# Mutating a minibinder against an archaeal NusA-like factor

The target is a NusA-like transcription termination signal-binding factor from Candidatus Woesearchaeota archaeon, or possibly one domain of it. The site combines a strand near its N-terminus, the helix that follows, and residues near its C-terminus. Every structure and binding outcome here is a computational prediction, not a measurement.

Target sequence: MTKILYDVETIKFSTFFESFTKAKVKDCFKEDSLIVFVVDQGMLAKAIGKQGINIKNISEKLKKRIKVMEFNPDITKFVKKSLYPVKNVDVEFKDSIVYIHCPDTKTKGLVYGRDRERLKSLKSLVKRYFKIEDIIVD

Starting 75-residue minibinder: DEEELRIDVKDDKVQASVEINGILHVVEFSVKYRDVLRFILRKFEVVRVIKDGKEHVFTSRSPKFVEETLKFILQ

The predicted pose of the binder on its target:
Amino acid sequence: MTKILYDVETIKFSTFFESFTKAKVKDCFKEDSLIVFVVDQGMLAKAIGKQGINIKNISEKLKKRIKVMEFNPDITKFVKKSLYPVKNVDVEFKDSIVYIHCPDTKTKGLVYGRDRERLKSLKSLVKRYFKIEDIIVD
Amino acid sequence: DEEELRIDVKDDKVQASVEINGILHVVEFSVKYRDVLRFILRKFEVVRVIKDGKEHVFTSRSPKFVEETLKFILQ
């Protein structure tokens, strides 16, 4: 059985984030030197604030770089939004596999990222919330 | 929605755990972190608390669900 051990620090970051922004936080985790906040569906604009003011202020208070993203209970919409700024992909979920259909080799390379790092991060992210076997880029 | 949060209390320590999609999510911390407890508790509709050999199940149907659960954890 796969096990995720949480750090109380990320939960404390989440309580601070909610208090500051009034946006409901679903999850918080560390990715390299970045703290990622996943907010509930519909909370993204509130979380970011006008012209990103909340992001700036929270980053200064925590002395950490932060990223904010929105949860979507529809896996295909969640994956498509997670691929920002890549926009011209079609995402399909079938038989526990997420398919990312790219229109050309350039887009495919953007989805994979350097040394396939972006795809690896995307798989890890999606597996936090959804039961999937794999993500296939074609 | 129907995932059951498990809270194990031993001495001054709390272990909160839940299984989601075959993955066990676990955090352990001191009972003094009441804000952390409240944050975790409000994310679930069903919480099972095991303390001193006693077991109680709390549900979000109660309007004071979070505070009732906290009271049991802290007593």
């Amino acid at each position: 059985m796969t096990k995720i051990l949480y750090d109380v620090e990320t939960i404390k970051f989440s309580t601070f984030f909610e208090s500051f922004t009034k946006a409901k936080v679903k999850d918080c985790f560390k990715e390299d030197s970045l703290i990622v906040f996943v907010v509930d569906q519909g909370m993204l604009a509130k979380a970011i604030g006008k012209q990103g003011i909340n992001i700036k202020n929270i980053s200064e208070k925590l002395k950490k770089r932060i990223k904010v993203m929105e949860f979507n209970p529809d896996i295909t919409k969640f994956v498509k939004k997670s691929l920002y700024p890549v926009k011209n992909v079609d995402v399909e979920f079938k038989d526990s596999i997420v398919y990312i259909h790219c229109p050309d080799t350039k887009t495919k390379g953007l989805v994979y990222g350097r040394d396939r790092e972006r795809l690896k991060s995307l798989k890890s992210l999606v597996k936090r919330y959804f039961k999937i076997e794999d993500i296939i880029v074609d | 929605d129907e995932e059951e949060l498990r809270i194990d209390v031993k001495d001054d320590k709390v272990q909160a755990s839940v299984e989601i999609n075959g993955i066990l999510h676990v955090v352990e911390f001191s009972v003094k972190y009441r804000d952390v407890l409240r944050f975790i508790l409000r994310k679930f509709e069903v919480v099972r608390v095991i303390k001193d050999g006693k077991e109680h199940v709390f549900t979000s149907r109660s309007p004071k669900f979070v505070e009732e659960t906290l009271k049991f954890i802290l007593q």

In the starting model, the binder's third strand pairs with the target through backbone hydrogen bonds, from binder Leu24 and Val26 to target Thr2, Ile4 and Tyr6. The binder's first helix lies against the target helix carrying Ile11 and Glu18. Each step mutates the best design so far.

## Step 1: p.His25Leu and p.Phe39Arg

Binder His25, on the third strand, hydrogen-bonds to target Tyr6, while Phe39, on the first helix, covers target Ile11, Ser14, Thr15 and Glu18. This variant is predicted to be a weaker binder than the start. It cannot be placed reliably. Losing a hydrogen bond or putting charge against Ile11 could each be responsible.

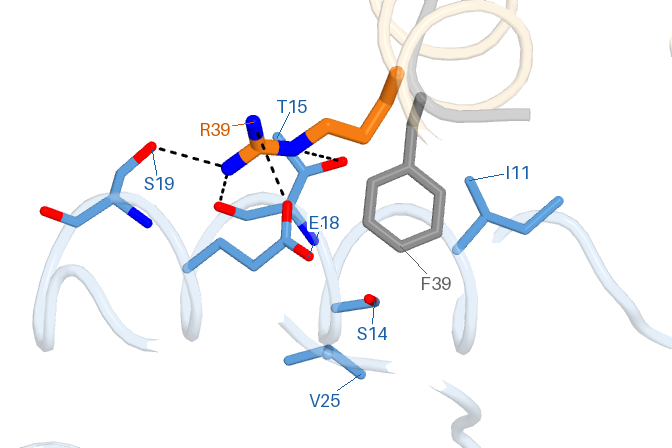
p.Phe39Arg near target Ile11, Ser14, Thr15 and Glu18, with the old side chain gray, the new one orange and target residues blue. Each close-up shows one of several predicted models, with close polar atoms joined by dashes; a bond that most other predictions lack is treated as absent in the text.

## Step 2: p.Ile23Tyr and p.Leu24Thr

On the pairing strand, binder Ile23 touches target Thr2 and Ile4, and Leu24 touches target Met1 and Lys3. These mutations are predicted to weaken binding. The binding geometry becomes uncertain, perhaps from crowding at 23 or lost nonpolar surface at 24.

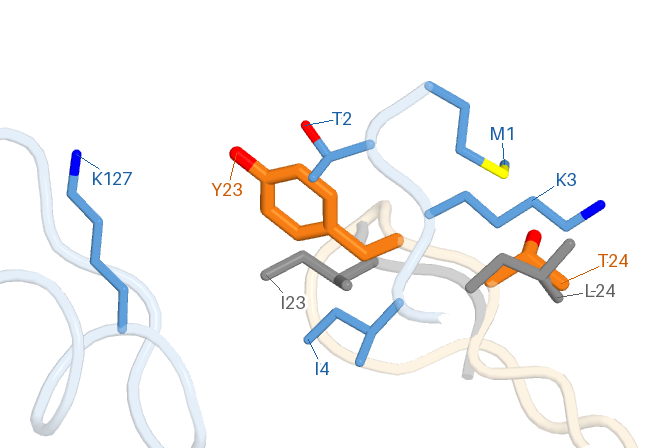
p.Ile23Tyr and p.Leu24Thr laid onto the earlier pose, beside target Met1, Thr2, Lys3 and Ile4.

## Step 3: p.His25Arg

This time binder His25, the partner of target Tyr6, changes alone. The mutation pushes predicted binding sharply upward and is carried forward. Arg25 keeps the Tyr6 hydrogen bond, adds contact with target Ile4 and hydrogen-bonds to the backbone of target Arg128. Binder Ile23 also gains target Arg128 and Tyr129. Arginine's reach probably ties the two ends of the target chain into one site, outweighing the nearby like charge.

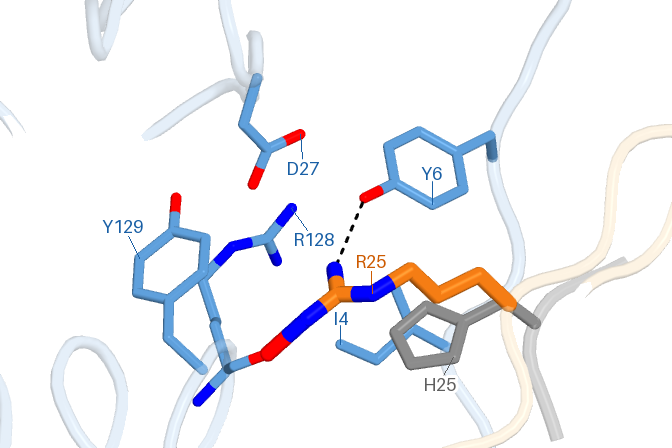
p.His25Arg among target Ile4, Tyr6, Asp27, Arg128 and Tyr129.

## Step 4: p.Ile23Pro and p.Tyr33Lys

Binder Ile23 now touches target Thr2, Ile4, Arg128 and Tyr129, and Tyr33, in a loop, rests against target Val8 and Lys12. With both mutations in the sequence, expected affinity is far lower. No dependable pose emerges. Proline may distort the pairing strand, and the new lysine may repel target Lys12.

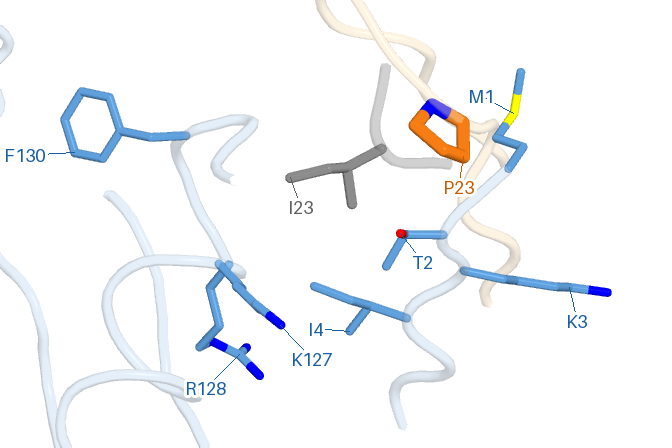
p.Ile23Pro laid onto the earlier pose, near target Thr2, Ile4, Lys127 and Arg128.

## Step 5: p.Lys43Trp

Binder Lys43, on the first helix, forms a salt bridge with target Glu18 and a hydrogen bond to the backbone of target Val25. With tryptophan installed, the design is predicted to be a far inferior binder. Its placement is unresolved, plausibly because a bulky, neutral ring cannot replace that charge pair.

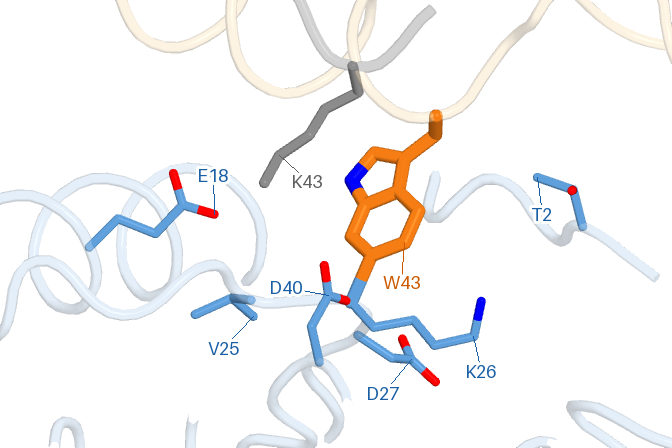
p.Lys43Trp near target Glu18, Val25, Lys26 and Asp27.

## Step 6: p.Arg25Ala and p.Ile40Tyr

Binder Arg25 links target Ile4, Tyr6 and Arg128, and Ile40, on the first helix, meets target Ile11. The variant is modelled as a much weaker binder than the best design so far. The complex is poorly defined. Alanine cannot make arginine's hydrogen bonds and tyrosine may crowd Ile11, but their effects cannot be separated here.

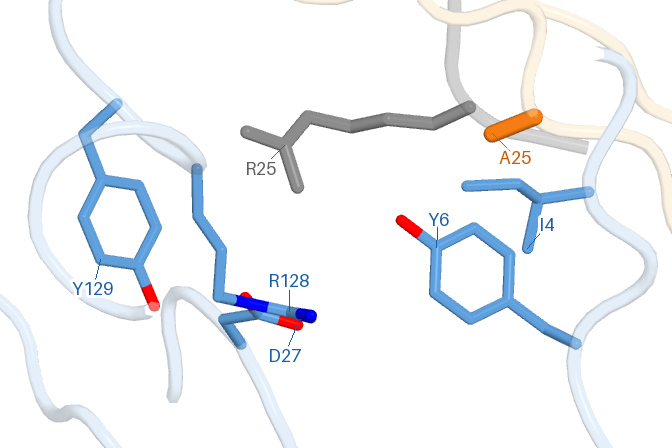
p.Arg25Ala beside target Ile4, Tyr6, Asp27 and Arg128.

## Step 7: p.Glu19Ala

Binder Glu19, on the second strand, touches only target Met1. Replacing it is predicted to weaken binding greatly. Ala19 makes no persistent target contact, but so small a loss does not readily explain so large an effect.

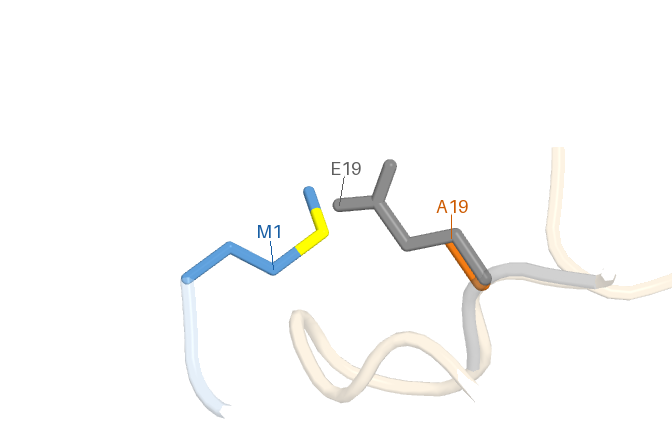
p.Glu19Ala beside target Met1.

## Step 8: p.Val36Trp and p.Lys43Tyr

On the first helix, binder Val36 touches target Val8 and Ile11, while Lys43 pairs with target Glu18. Together the mutations push predicted binding downward. Trp36 additionally reaches target Lys12 and Thr15. Tyr43 keeps the hydrogen bond to target Val25 and touches Lys26, but the salt bridge is gone. The binder shifts, and its Asn21 loses a hydrogen bond to target Tyr129, suggesting that added bulk displaces useful contacts.

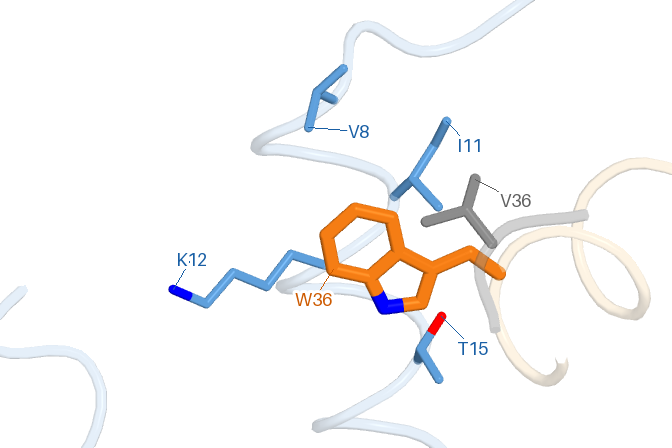
p.Val36Trp against target Val8, Ile11, Lys12 and Thr15.

## Step 9: p.Ile23Ala

Binder Ile23 sits between the target's N-terminal residues and its Arg128 and Tyr129. Once alanine is there, expected affinity is lower. Ala23 retains target Thr2 and Ile4 but loses Arg128 and Tyr129, so a methyl group seems too short to span the gap.

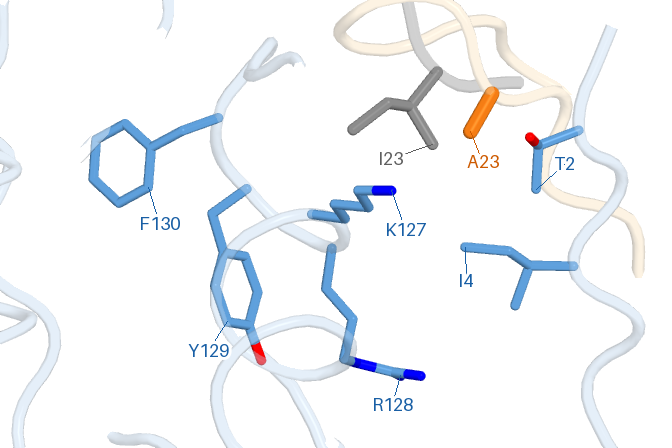
p.Ile23Ala among target Thr2, Ile4, Arg128 and Tyr129.

## Step 10: p.Val26Ile and p.Arg34Leu

Binder Val26 pairs with the target backbone and touches target Lys3 and Leu5, while Arg34, on the first helix, has no lasting target contact. With these installed, the design is predicted to be a superior binder, and both are carried forward. Ile26 preserves the pairing and the Leu5 contact, and Leu34 stays off the target. Isoleucine suits a strand and leucine a helix, but the contacts do not explain the gain.

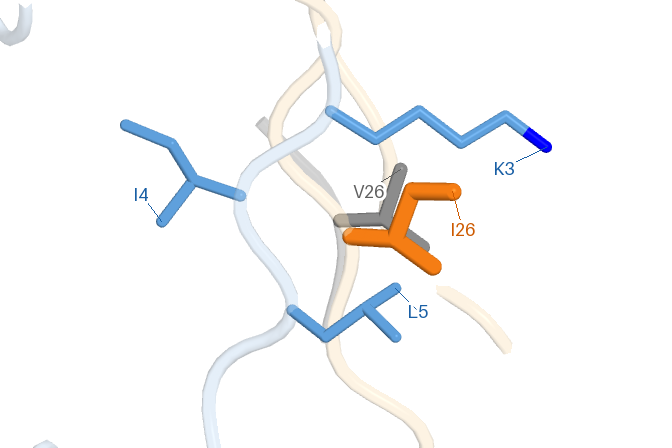
p.Val26Ile beside target Lys3, Ile4 and Leu5.

## Step 11: p.Ile40Met

Binder Ile40 touches just target Ile11. The methionine variant is computed to bind far more weakly than the best design so far. It finds no trustworthy pose. Methionine is also nonpolar, so isoleucine's compact, branched shape may be what matters.

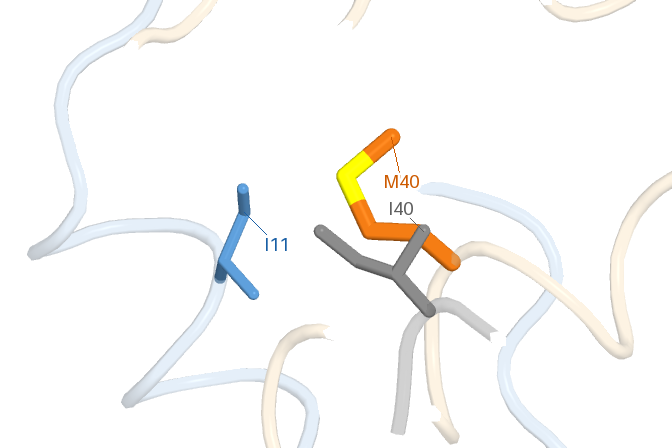
p.Ile40Met beside target Ile11.

## Step 12: p.Phe29Met and p.Phe39Tyr

Binder Phe29, on the third strand, touches target Val8, and Phe39 lies along the target helix. The pair is predicted to strengthen binding, and both mutations stay. Met29 still meets Val8. Tyr39 keeps the ring's contacts and adds a hydrogen bond to target Glu18. That hydroxyl is a plausible source of the gain, though neither mutation is tested alone.

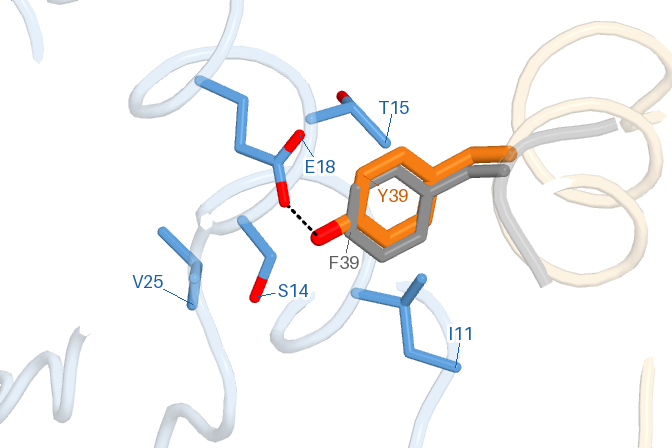
p.Phe39Tyr against target Ile11, Ser14, Thr15 and Glu18.

## Step 13: p.Glu28Tyr and p.Ser62Asn

Binder Glu28, on the third strand, only grazes target Tyr6, and Ser62 sits in a loop without stable target contact. These mutations leave predicted binding about where it was and are not kept. Tyr28 reaches target Leu5 while Asn62 engages nothing, suggesting both positions are peripheral.

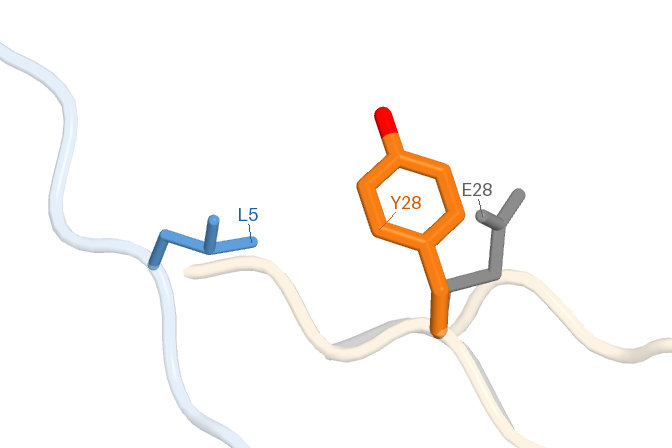
p.Glu28Tyr beside target Leu5.

## Step 14: p.Leu24Glu and p.Tyr33Asn

Binder Leu24 pairs with the target strand and touches target Met1 and Lys3, while Tyr33 meets target Val8 and Lys12. With both replaced, expected affinity is essentially unchanged, and neither is kept. Glu24 preserves the same contacts, Asn33 only brushes its neighbors, and binder Met29 loses target Val8. Position 24 probably contributes mainly through its backbone, although opposing effects could cancel.

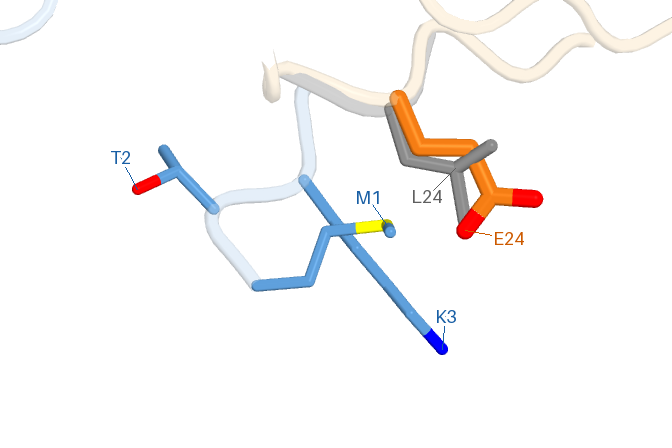
p.Leu24Glu beside target Met1, Thr2 and Lys3.

## Step 15: p.Arg25Trp

In the current model, binder Arg25 forms a salt bridge with target Asp27 as well as hydrogen bonds to target Tyr6 and the Arg128 backbone. With tryptophan installed, the design is predicted to be a far poorer binder. Trp25 touches target Ile4, Tyr6, Asp27 and Arg128 but makes none of those polar bonds. Filling the space is apparently not enough.

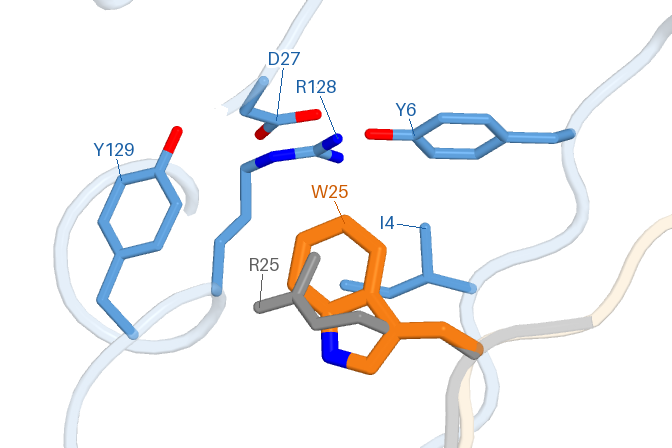
p.Arg25Trp among target Ile4, Tyr6, Asp27 and Arg128.

## Step 16: p.Glu28Tyr

Binder Glu28, in marginal contact with target Tyr6, now changes alone. The variant is about equal to the best design so far in predicted binding and is not kept. Tyr28 again touches target Leu5, a contact that seems to add little.

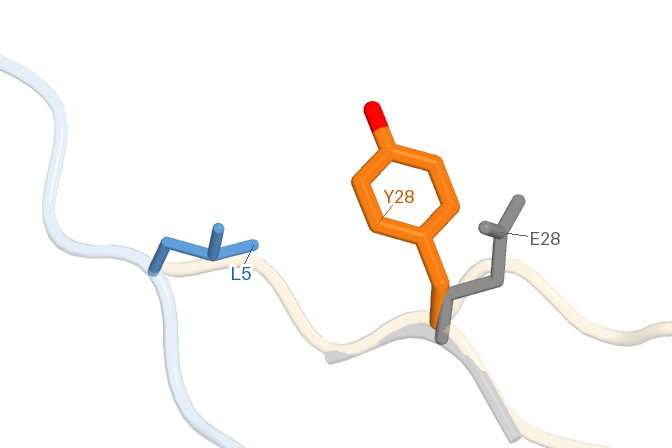
p.Glu28Tyr as a single mutation, beside target Leu5.

## The resulting design

The best design overall comes from step 12 and carries p.His25Arg, p.Val26Ile, p.Phe29Met, p.Arg34Leu and p.Phe39Tyr. It is predicted to bind far better than the start, with a confidently modelled interface.

Final sequence: DEEELRIDVKDDKVQASVEINGILRIVEMSVKYLDVLRYILRKFEVVRVIKDGKEHVFTSRSPKFVEETLKFILQ

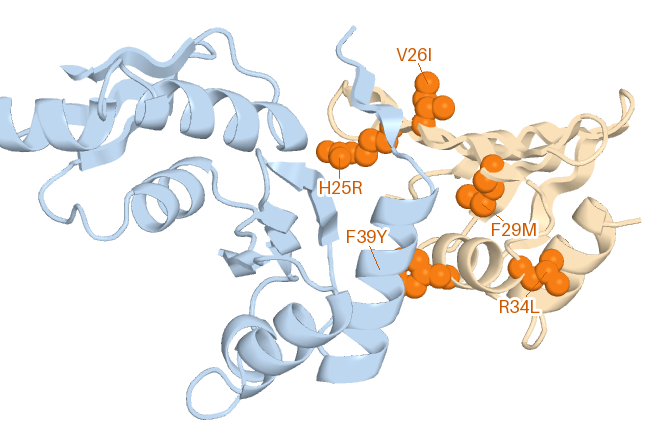
The final complex, with the target pale blue, the binder pale orange and side chains that differ from the start as orange spheres.

## What this target wants

The predictions favor a binder strand whose positions 24 and 26 pair with the backbone of target Thr2, Ile4 and Tyr6. On that strand, they favor arginine at 25, bonding to target Tyr6, Asp27 and the Arg128 backbone, and a nonpolar side chain at 23 long enough to reach target Tyr129.

On the binder helix, they favor isoleucine at 40 against target Ile11, lysine at 43 against target Glu18, and an aromatic ring at 39. Tyr39 with Met29, and Ile26 with Leu34, are supported only as pairs. Binder Glu19 is worth keeping, for reasons that remain unclear, while positions 28 and 62 look tolerant.

The predictions argue against shortening binder residues 19 or 23 to alanine, putting methionine at 40, and trading the charged side chains at 25 or 43 for bulky aromatics.